Interviewer: This site mixes greasy helical surfaces with charged and polar groups, so a binder has to cover the former without leaving the latter buried and unpaired. The target is the FDX-ACB domain of human mitochondrial phenylalanine-tRNA ligase, and the binder is an antibody Fv.

Target sequence: SKYPAVINDISFWLPSENYAENDFYDLVRTIGGDLVEKVDLIDKFVHPKTHKTSHCYRITYRHMERTLSQREVRHIHQALQEAAVQLLGVEGR

Starting design: VH: QVQLVQSGAEVKKPGASVKVSCKAFGYIFPRYSLHWVRQAPGQGLEWVGWIIPGTGITRYAQKFQGRVTMTRDTSISTAYMELSRLRSDDTAVYYCARVSRRTLLGLDSWGQGTMVTVSS VL: DIQMTQSPSSVSASVGDRVTIACQASQYITIMLNWYQQRPGKAPQLLIYKASSLHSGVPSRFSGSGSGTDFTLTINSLQPEDFATYYCQQTLLSPSTFGGGTKLEIK

How should we read the variants?

Designer: Every structure and every effect on binding is a computed estimate, plausible perhaps, but unmeasured. Each trial is compared with the current lead, the best design up to that point. Binder residues are marked heavy or light, and all others belong to the target. Numbering runs sequentially along each chain and follows no antibody scheme.

Interviewer: What happens with heavy p.Leu104Phe and light p.Thr30Gln?

Designer: The pair is predicted to boost binding and becomes the current lead. In CDR-H3, heavy Leu104 rests against target Thr30 alone, whereas phenylalanine also reaches Leu27, Ile31 and Leu87. The broad ring plausibly covers this nonpolar patch better. In CDR-L1, light Thr30 only grazes the target, while the longer glutamine hydrogen-bonds to the backbone of target Thr30. Either mutation could contribute.

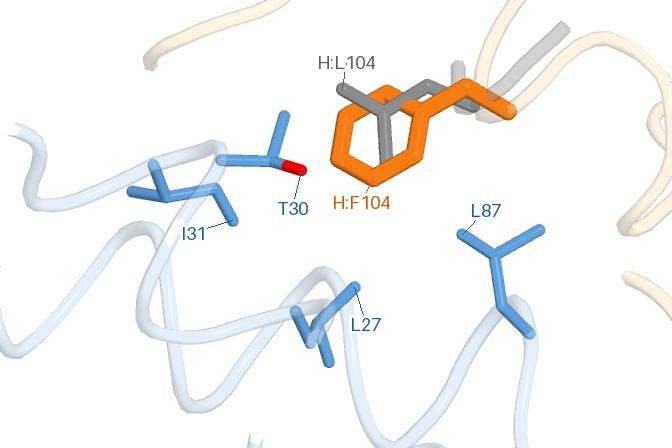
Heavy p.Leu104Phe is shown with the old side chain gray, the new one orange, and target Leu27, Thr30, Ile31 and Leu87 blue. In every panel, a dashed line is a polar contact in that particular model; the text follows the consensus of the predictions, so the two can differ.

Interviewer: And heavy p.Phe104Asp with light p.Gln30Ser?

Designer: That variant scores below the current lead. Aspartate hardly meets the patch that the ring covers, and a charge is probably costly beside those leucines. Light Ser30 still makes a hydrogen bond, now to the backbone of target Ile31.

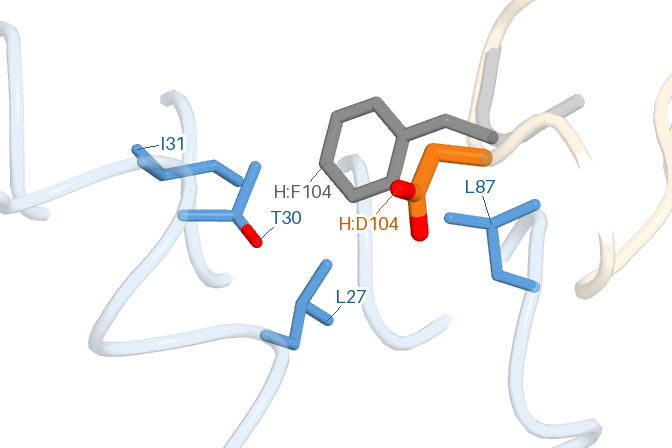
Heavy p.Phe104Asp appears with target Leu27, Thr30, Ile31 and Leu87.

Interviewer: How do heavy p.Tyr32His and heavy p.Arg101Leu fare?

Designer: Predicted binding is about unchanged. Leucine gives up heavy Arg101's salt bridge to target Asp23 and its hydrogen bonds to the Asn18 and Leu87 backbones. In CDR-H1, histidine hydrogen-bonds to the backbone of Leu87, a residue that the tyrosine leans against. Either the changes offset each other or the arginine's bonds add little.

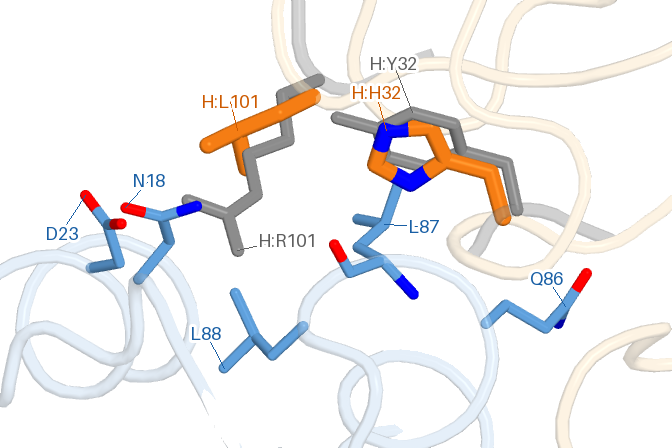
Heavy p.Arg101Leu and p.Tyr32His are drawn with target Asn18, Asp23, Gln86, Leu87 and Leu88.

Interviewer: What about heavy p.Ser33His with light p.Lys50Asn?

Designer: They are predicted to destabilize the complex severely. Heavy Ser33 holds target Gln86 through both side-chain and backbone-to-backbone hydrogen bonds. Histidine still bonds to Gln86, but the backbone pairing disappears, and heavy His35 and heavy Trp50 lose their hold on it too. I infer that its bulk crowds a snug site, though the trial doesn't isolate it. Light position 50 only brushes target Thr30 either way.

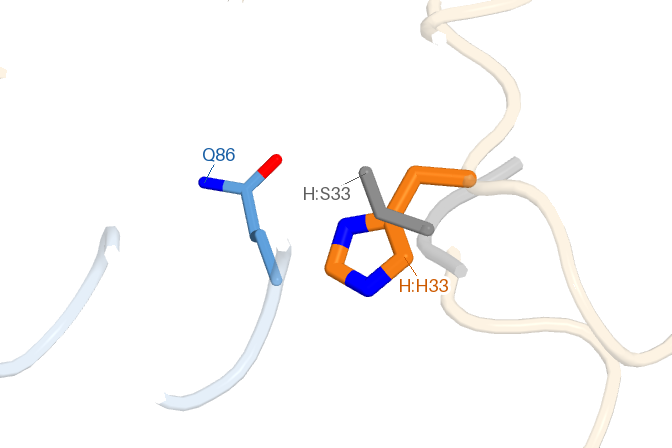
Heavy p.Ser33His is shown beside target Gln86.

Interviewer: Suppose the mutations are heavy p.Phe104Leu and light p.Ile31Thr?

Designer: That is expected to reduce affinity. Leucine keeps target Thr30 and Leu87 but misses Leu27 and Ile31, while light position 31 remains marginal. This fits a benefit from the ring's wider coverage, although light Gln30 also loses its hydrogen bond.

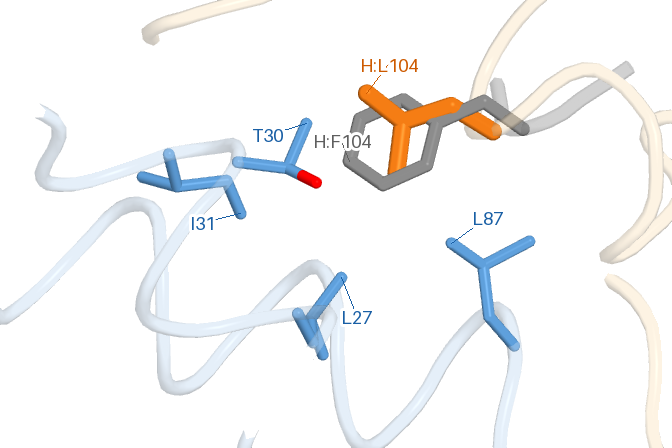
Heavy p.Phe104Leu is pictured with target Leu27, Thr30, Ile31 and Leu87.

Interviewer: Where does heavy p.Ile52Pro with heavy p.Arg101Lys land?

Designer: It scores roughly level with the current lead. In CDR-H2, proline retains the isoleucine's contact with target Val85 but not Gln86. Lysine preserves the Asp23 salt bridge without arginine's bonds to the backbone. Heavy Ser33's side-chain bond to Gln86 also goes, suggesting that it is dispensable.

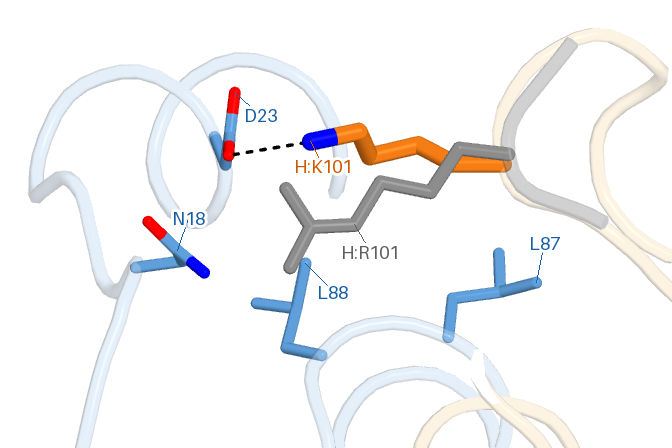
Heavy p.Arg101Lys appears with target Asn18, Asp23, Leu87 and Leu88.

Interviewer: And heavy p.Arg31Tyr with heavy p.Arg101Met?

Designer: Expected affinity stays about the same. Heavy Tyr31 keeps the contact with target Pro15, adds Gly89 and hydrogen-bonds to the Glu17 backbone. Methionine lies against Asp23, Leu87 and Leu88 but cannot form a salt bridge, and heavy Phe104 slips off target Ile31 and Leu87. Gains and losses may cancel.

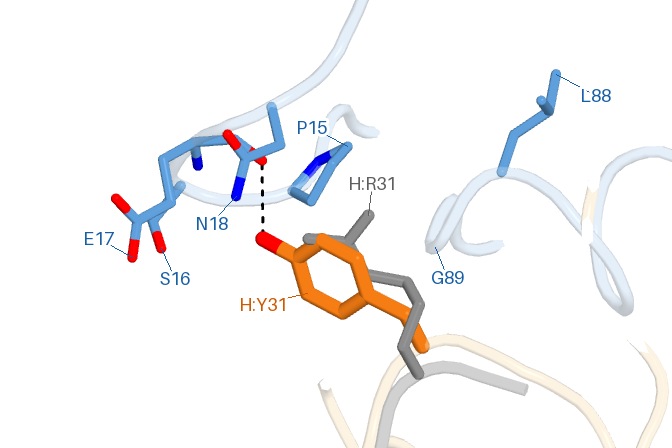
Heavy p.Arg31Tyr is drawn with target Pro15, Glu17, Asn18, Leu88 and Gly89.

Interviewer: What do heavy p.His35Thr and heavy p.Trp50Thr do?

Designer: Together they are predicted to diminish binding. Heavy His35 hydrogen-bonds to target Gln86 while heavy Trp50 presses against it, and threonine seems too short for either job. Heavy Ser33 loses its hydrogen bonds to Gln86 as well, so these residues appear to hold the glutamine as a unit.

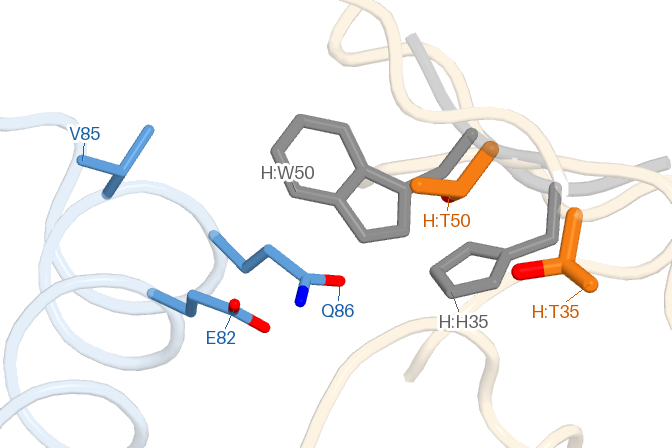
Heavy p.Trp50Thr and p.His35Thr are shown with target Glu82, Val85 and Gln86.

Interviewer: How about heavy p.Ile52Val with light p.Met32Val?

Designer: This variant scores above the current lead, and both mutations carry forward. The direct contacts don't explain it: heavy Val52 keeps target Val85 but leaves Gln86, and light Val32 scarcely reaches target Ile31, where methionine rests. The benefit may be indirect, since heavy Trp50 gains a hydrogen bond to Gln86 and, along with heavy Ile57, settles against Val85.

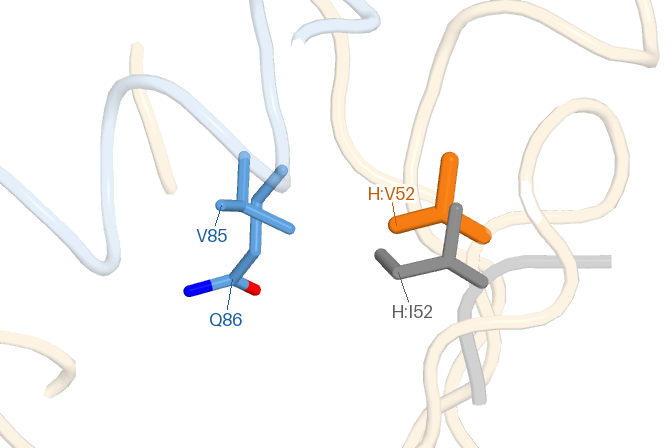
Heavy p.Ile52Val appears beside target Val85 and Gln86.

Interviewer: What comes of heavy p.Phe104Trp with light p.Ser94Tyr?

Designer: They are predicted to destabilize the complex. Tryptophan picks up target Asp26 but loses Leu87, so the larger ring shifts the coverage. In CDR-L3, light Ser94 hydrogen-bonds to target Glu82 through both backbone and side chain. Tyrosine trades those bonds for packing and a hydrogen bond to Gln86, possibly leaving the carboxylate less well paired.

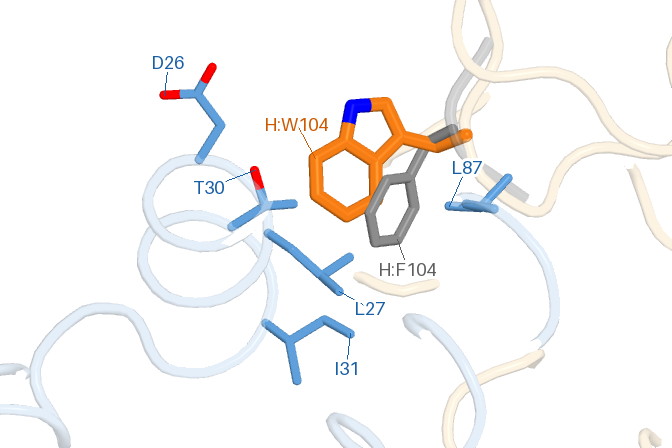
Heavy p.Phe104Trp is pictured with target Asp26, Leu27, Thr30, Ile31 and Leu87.

Interviewer: And heavy p.Arg31Ser with heavy p.Val52Trp?

Designer: The pair scores below the current lead. Heavy Arg31 lies along target Pro15, Asn18 and Leu88 and bonds to the Glu17 and Asn18 backbones, whereas serine bonds only to Asn18. Tryptophan leaves the valine's spot on Val85 and spreads from Gln86 to Gly89. Heavy Ser33 loses its backbone pairing with Gln86, perhaps displaced by that bulk.

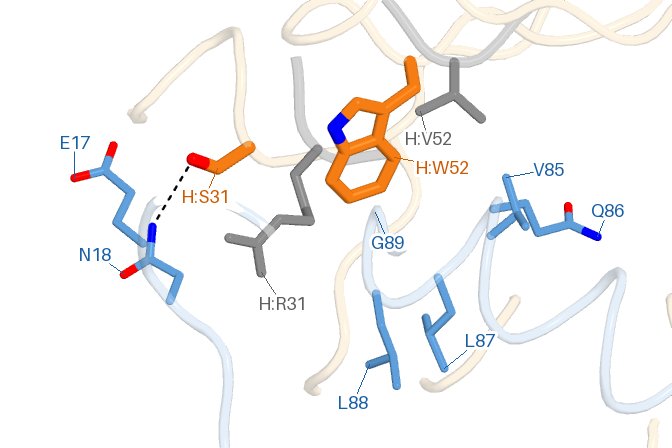
Heavy p.Arg31Ser and p.Val52Trp appear with target Glu17, Asn18 and Val85 through Gly89.

Interviewer: What about heavy p.Ser33Ala with light p.Leu92Phe?

Designer: These are expected to enhance affinity, and both join the current lead. Alanine lacks serine's hydroxyl bond to target Gln86 but keeps the backbone pairing, so small size may matter more than polarity here. Light Phe92 retains leucine's contacts with target His75 and Ala79 and extends to Ile31, bridging two helices. The trial doesn't separate their contributions.

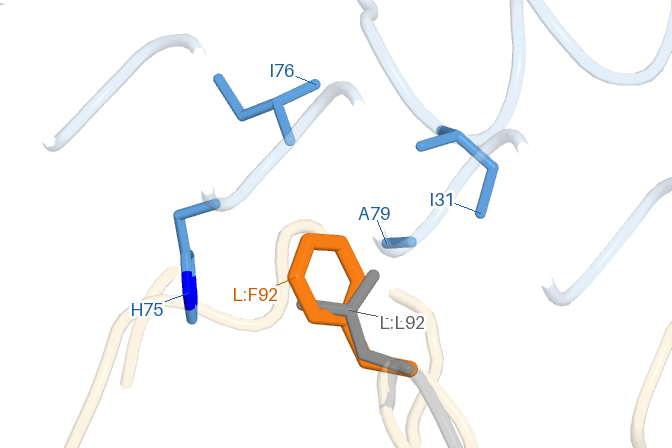
Light p.Leu92Phe is drawn with target Ile31, His75, Ile76 and Ala79.

Interviewer: How does heavy p.Arg101His with light p.Ile31Gln compare?

Designer: It makes no appreciable difference to predicted binding. Histidine loses the salt bridge to target Asp23 and only skims Leu87. Light Gln31 replaces isoleucine's packing against target Thr30 with a hydrogen bond to its backbone. Again the salt bridge looks optional, perhaps because water serves those charges nearly as well.

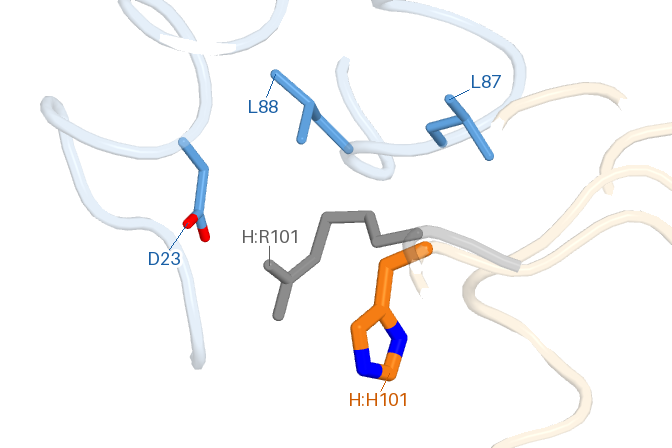
Heavy p.Arg101His is shown with target Asp23, Leu87 and Leu88.

Interviewer: And heavy p.Tyr32His with heavy p.Ile57Asp?

Designer: That scores slightly below the current lead. Heavy Ile57 touches target Val85 and Glu91, while aspartate keeps only Val85, possibly repelled by the glutamate. Histidine sits more loosely on Leu87 than tyrosine does, and heavy Arg31 loses its bonds to the target backbone, so the small cost may be shared.

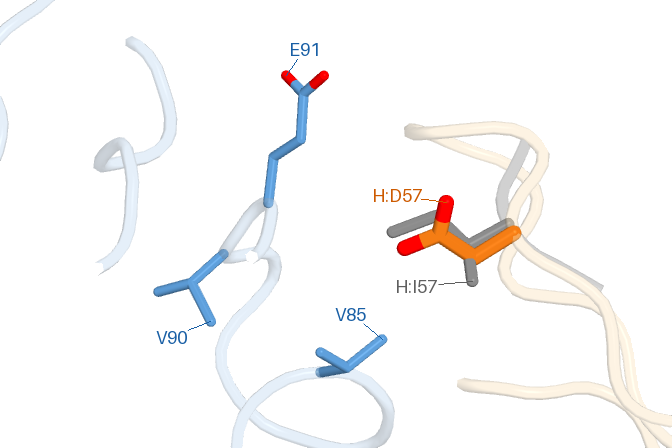
Heavy p.Ile57Asp appears with target Val85, Val90 and Glu91.

Interviewer: What follows from heavy p.Ile57Gln with light p.Gln30Tyr?

Designer: They are predicted to diminish binding. Heavy Gln57 keeps target Val85 and exchanges the Glu91 contact for a bond to the Val90 backbone. Light position 30 moves from target Ile31 to Leu35 and Ile76, while light Gln27 and light Tyr28 let go of target His75. The new ring may unsettle CDR-L1.

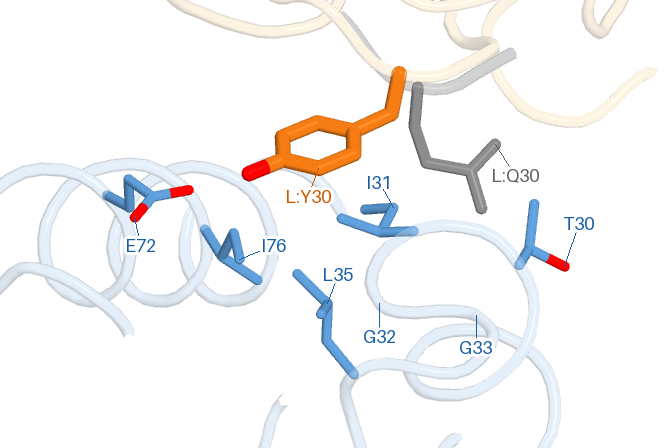
Light p.Gln30Tyr is pictured with target Thr30 through Gly33, Leu35, Glu72 and Ile76.

Interviewer: How do heavy p.Phe104Trp and light p.Ser94Tyr behave on the current lead?

Designer: Here they are expected to reduce affinity sharply. As before, tryptophan misses target Leu87, and tyrosine forfeits serine's hydrogen bonds to Glu82 while bonding to Gln86. Heavy Arg31 also releases Asn18 and Leu88. The pair is disfavored in both backgrounds, though the contacts don't clearly explain the larger penalty.

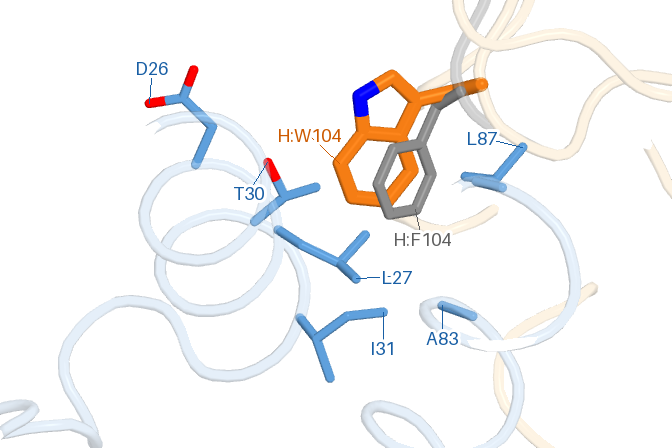
Heavy p.Phe104Trp is drawn with target Asp26, Leu27, Thr30, Ile31, Ala83 and Leu87.

Interviewer: What about heavy p.Tyr32His with heavy p.Arg101Lys?

Designer: The complex is predicted to be about as stable. Histidine takes over tyrosine's contact with target Leu87, and lysine keeps the Asp23 salt bridge while shifting from Leu87 to Leu88. A ring replaces a ring and a cation replaces a cation, which probably explains the tolerance.

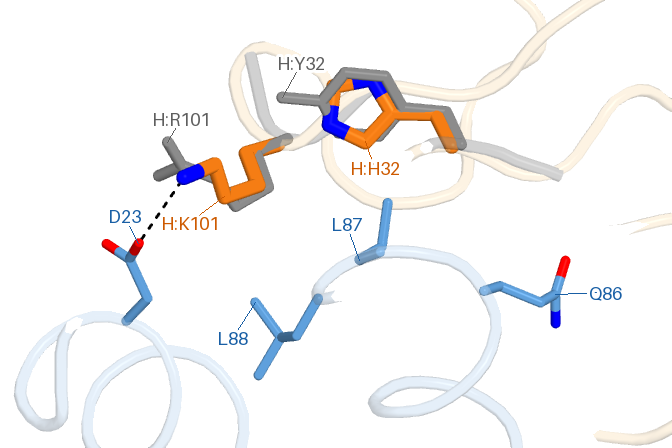
Heavy p.Arg101Lys and p.Tyr32His appear with target Asp23, Gln86, Leu87 and Leu88.

Interviewer: And heavy p.His35Thr with heavy p.Leu105Ile?

Designer: This combination is predicted to destabilize the complex. Threonine again fails to replace histidine's hydrogen bond to target Gln86. Heavy Leu105 covers target Ala83, Gln86 and Leu87, but isoleucine, which branches nearer the backbone, misses Ala83. Both changes plausibly loosen the fit against this helix.

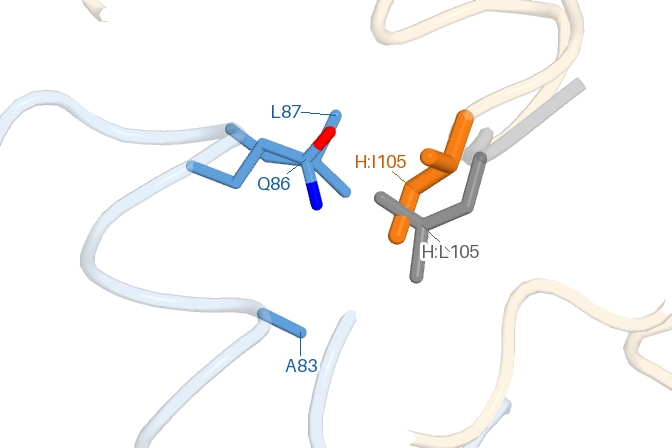
Heavy p.Leu105Ile is shown with target Ala83, Gln86 and Leu87.

Interviewer: How does heavy p.Arg101Lys with light p.Phe92Leu fare?

Designer: It scores below the current lead. Lysine maintains the salt bridge to target Asp23, while leucine keeps target Ile31 and Ala79 but loses His75. Since this lysine is tolerated in other pairings, I suspect the missing ring, though neither mutation appears alone.

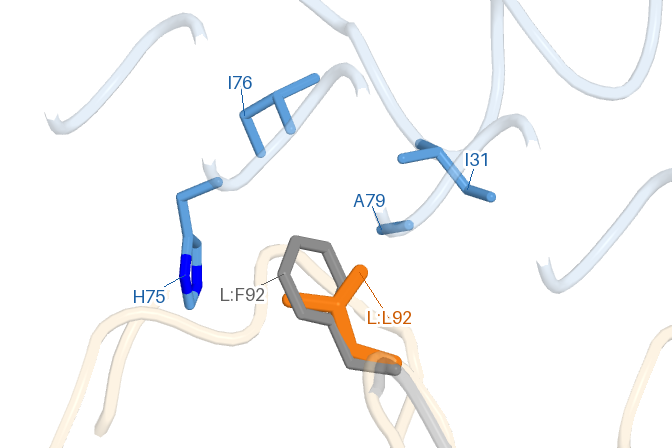
Light p.Phe92Leu is pictured with target Ile31, His75, Ile76 and Ala79.

Interviewer: Which design ranks highest overall?

Designer: The one carrying heavy p.Ser33Ala, p.Ile52Val and p.Leu104Phe, with light p.Thr30Gln, p.Met32Val and p.Leu92Phe. It scores far above the starting design, and its interface is predicted with confidence.

Final design: VH: QVQLVQSGAEVKKPGASVKVSCKAFGYIFPRYALHWVRQAPGQGLEWVGWIVPGTGITRYAQKFQGRVTMTRDTSISTAYMELSRLRSDDTAVYYCARVSRRTFLGLDSWGQGTMVTVSS VL: DIQMTQSPSSVSASVGDRVTIACQASQYIQIVLNWYQQRPGKAPQLLIYKASSLHSGVPSRFSGSGSGTDFTLTINSLQPEDFATYYCQQTFLSPSTFGGGTKLEIK

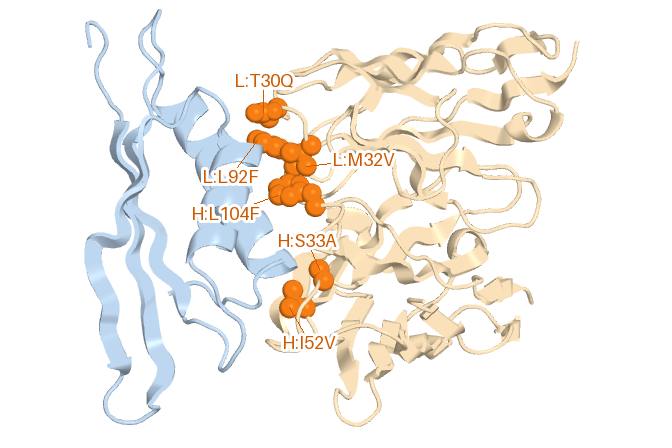
The whole final complex shows the target in pale blue and the binder in pale orange, with side chains that differ from the start as orange spheres.

Interviewer: So what does this target want from a binder?

Designer: The mutations come in pairs, so preferences at single positions are inferences. The predictions favor a close fit around target Gln86: a small residue at heavy 33 that permits backbone pairing, histidine at heavy 35 for a hydrogen bond, and heavy Trp50 and heavy Leu105 as walls. Nearby, target Val85 suits modest nonpolar side chains at heavy 52 and 57.

They also favor phenylalanine at heavy 104, spanning target Leu27, Thr30, Ile31 and Leu87, and at light 92, linking target Ile31 with His75 and Ala79. Among the polar contacts, light Ser94 suits target Glu82, and a long side chain at heavy 31 reaches the loop around target Glu17. Heavy 101 is permissive despite its salt bridge.

The predictions argue against acidic residues at heavy 104 and, more mildly, heavy 57, and against shortening heavy 35 and 50. They also disfavor variants with extra bulk where the fit already seems close: histidine at heavy 33, tryptophan at heavy 52 or 104, and tyrosine at light 30 or 94.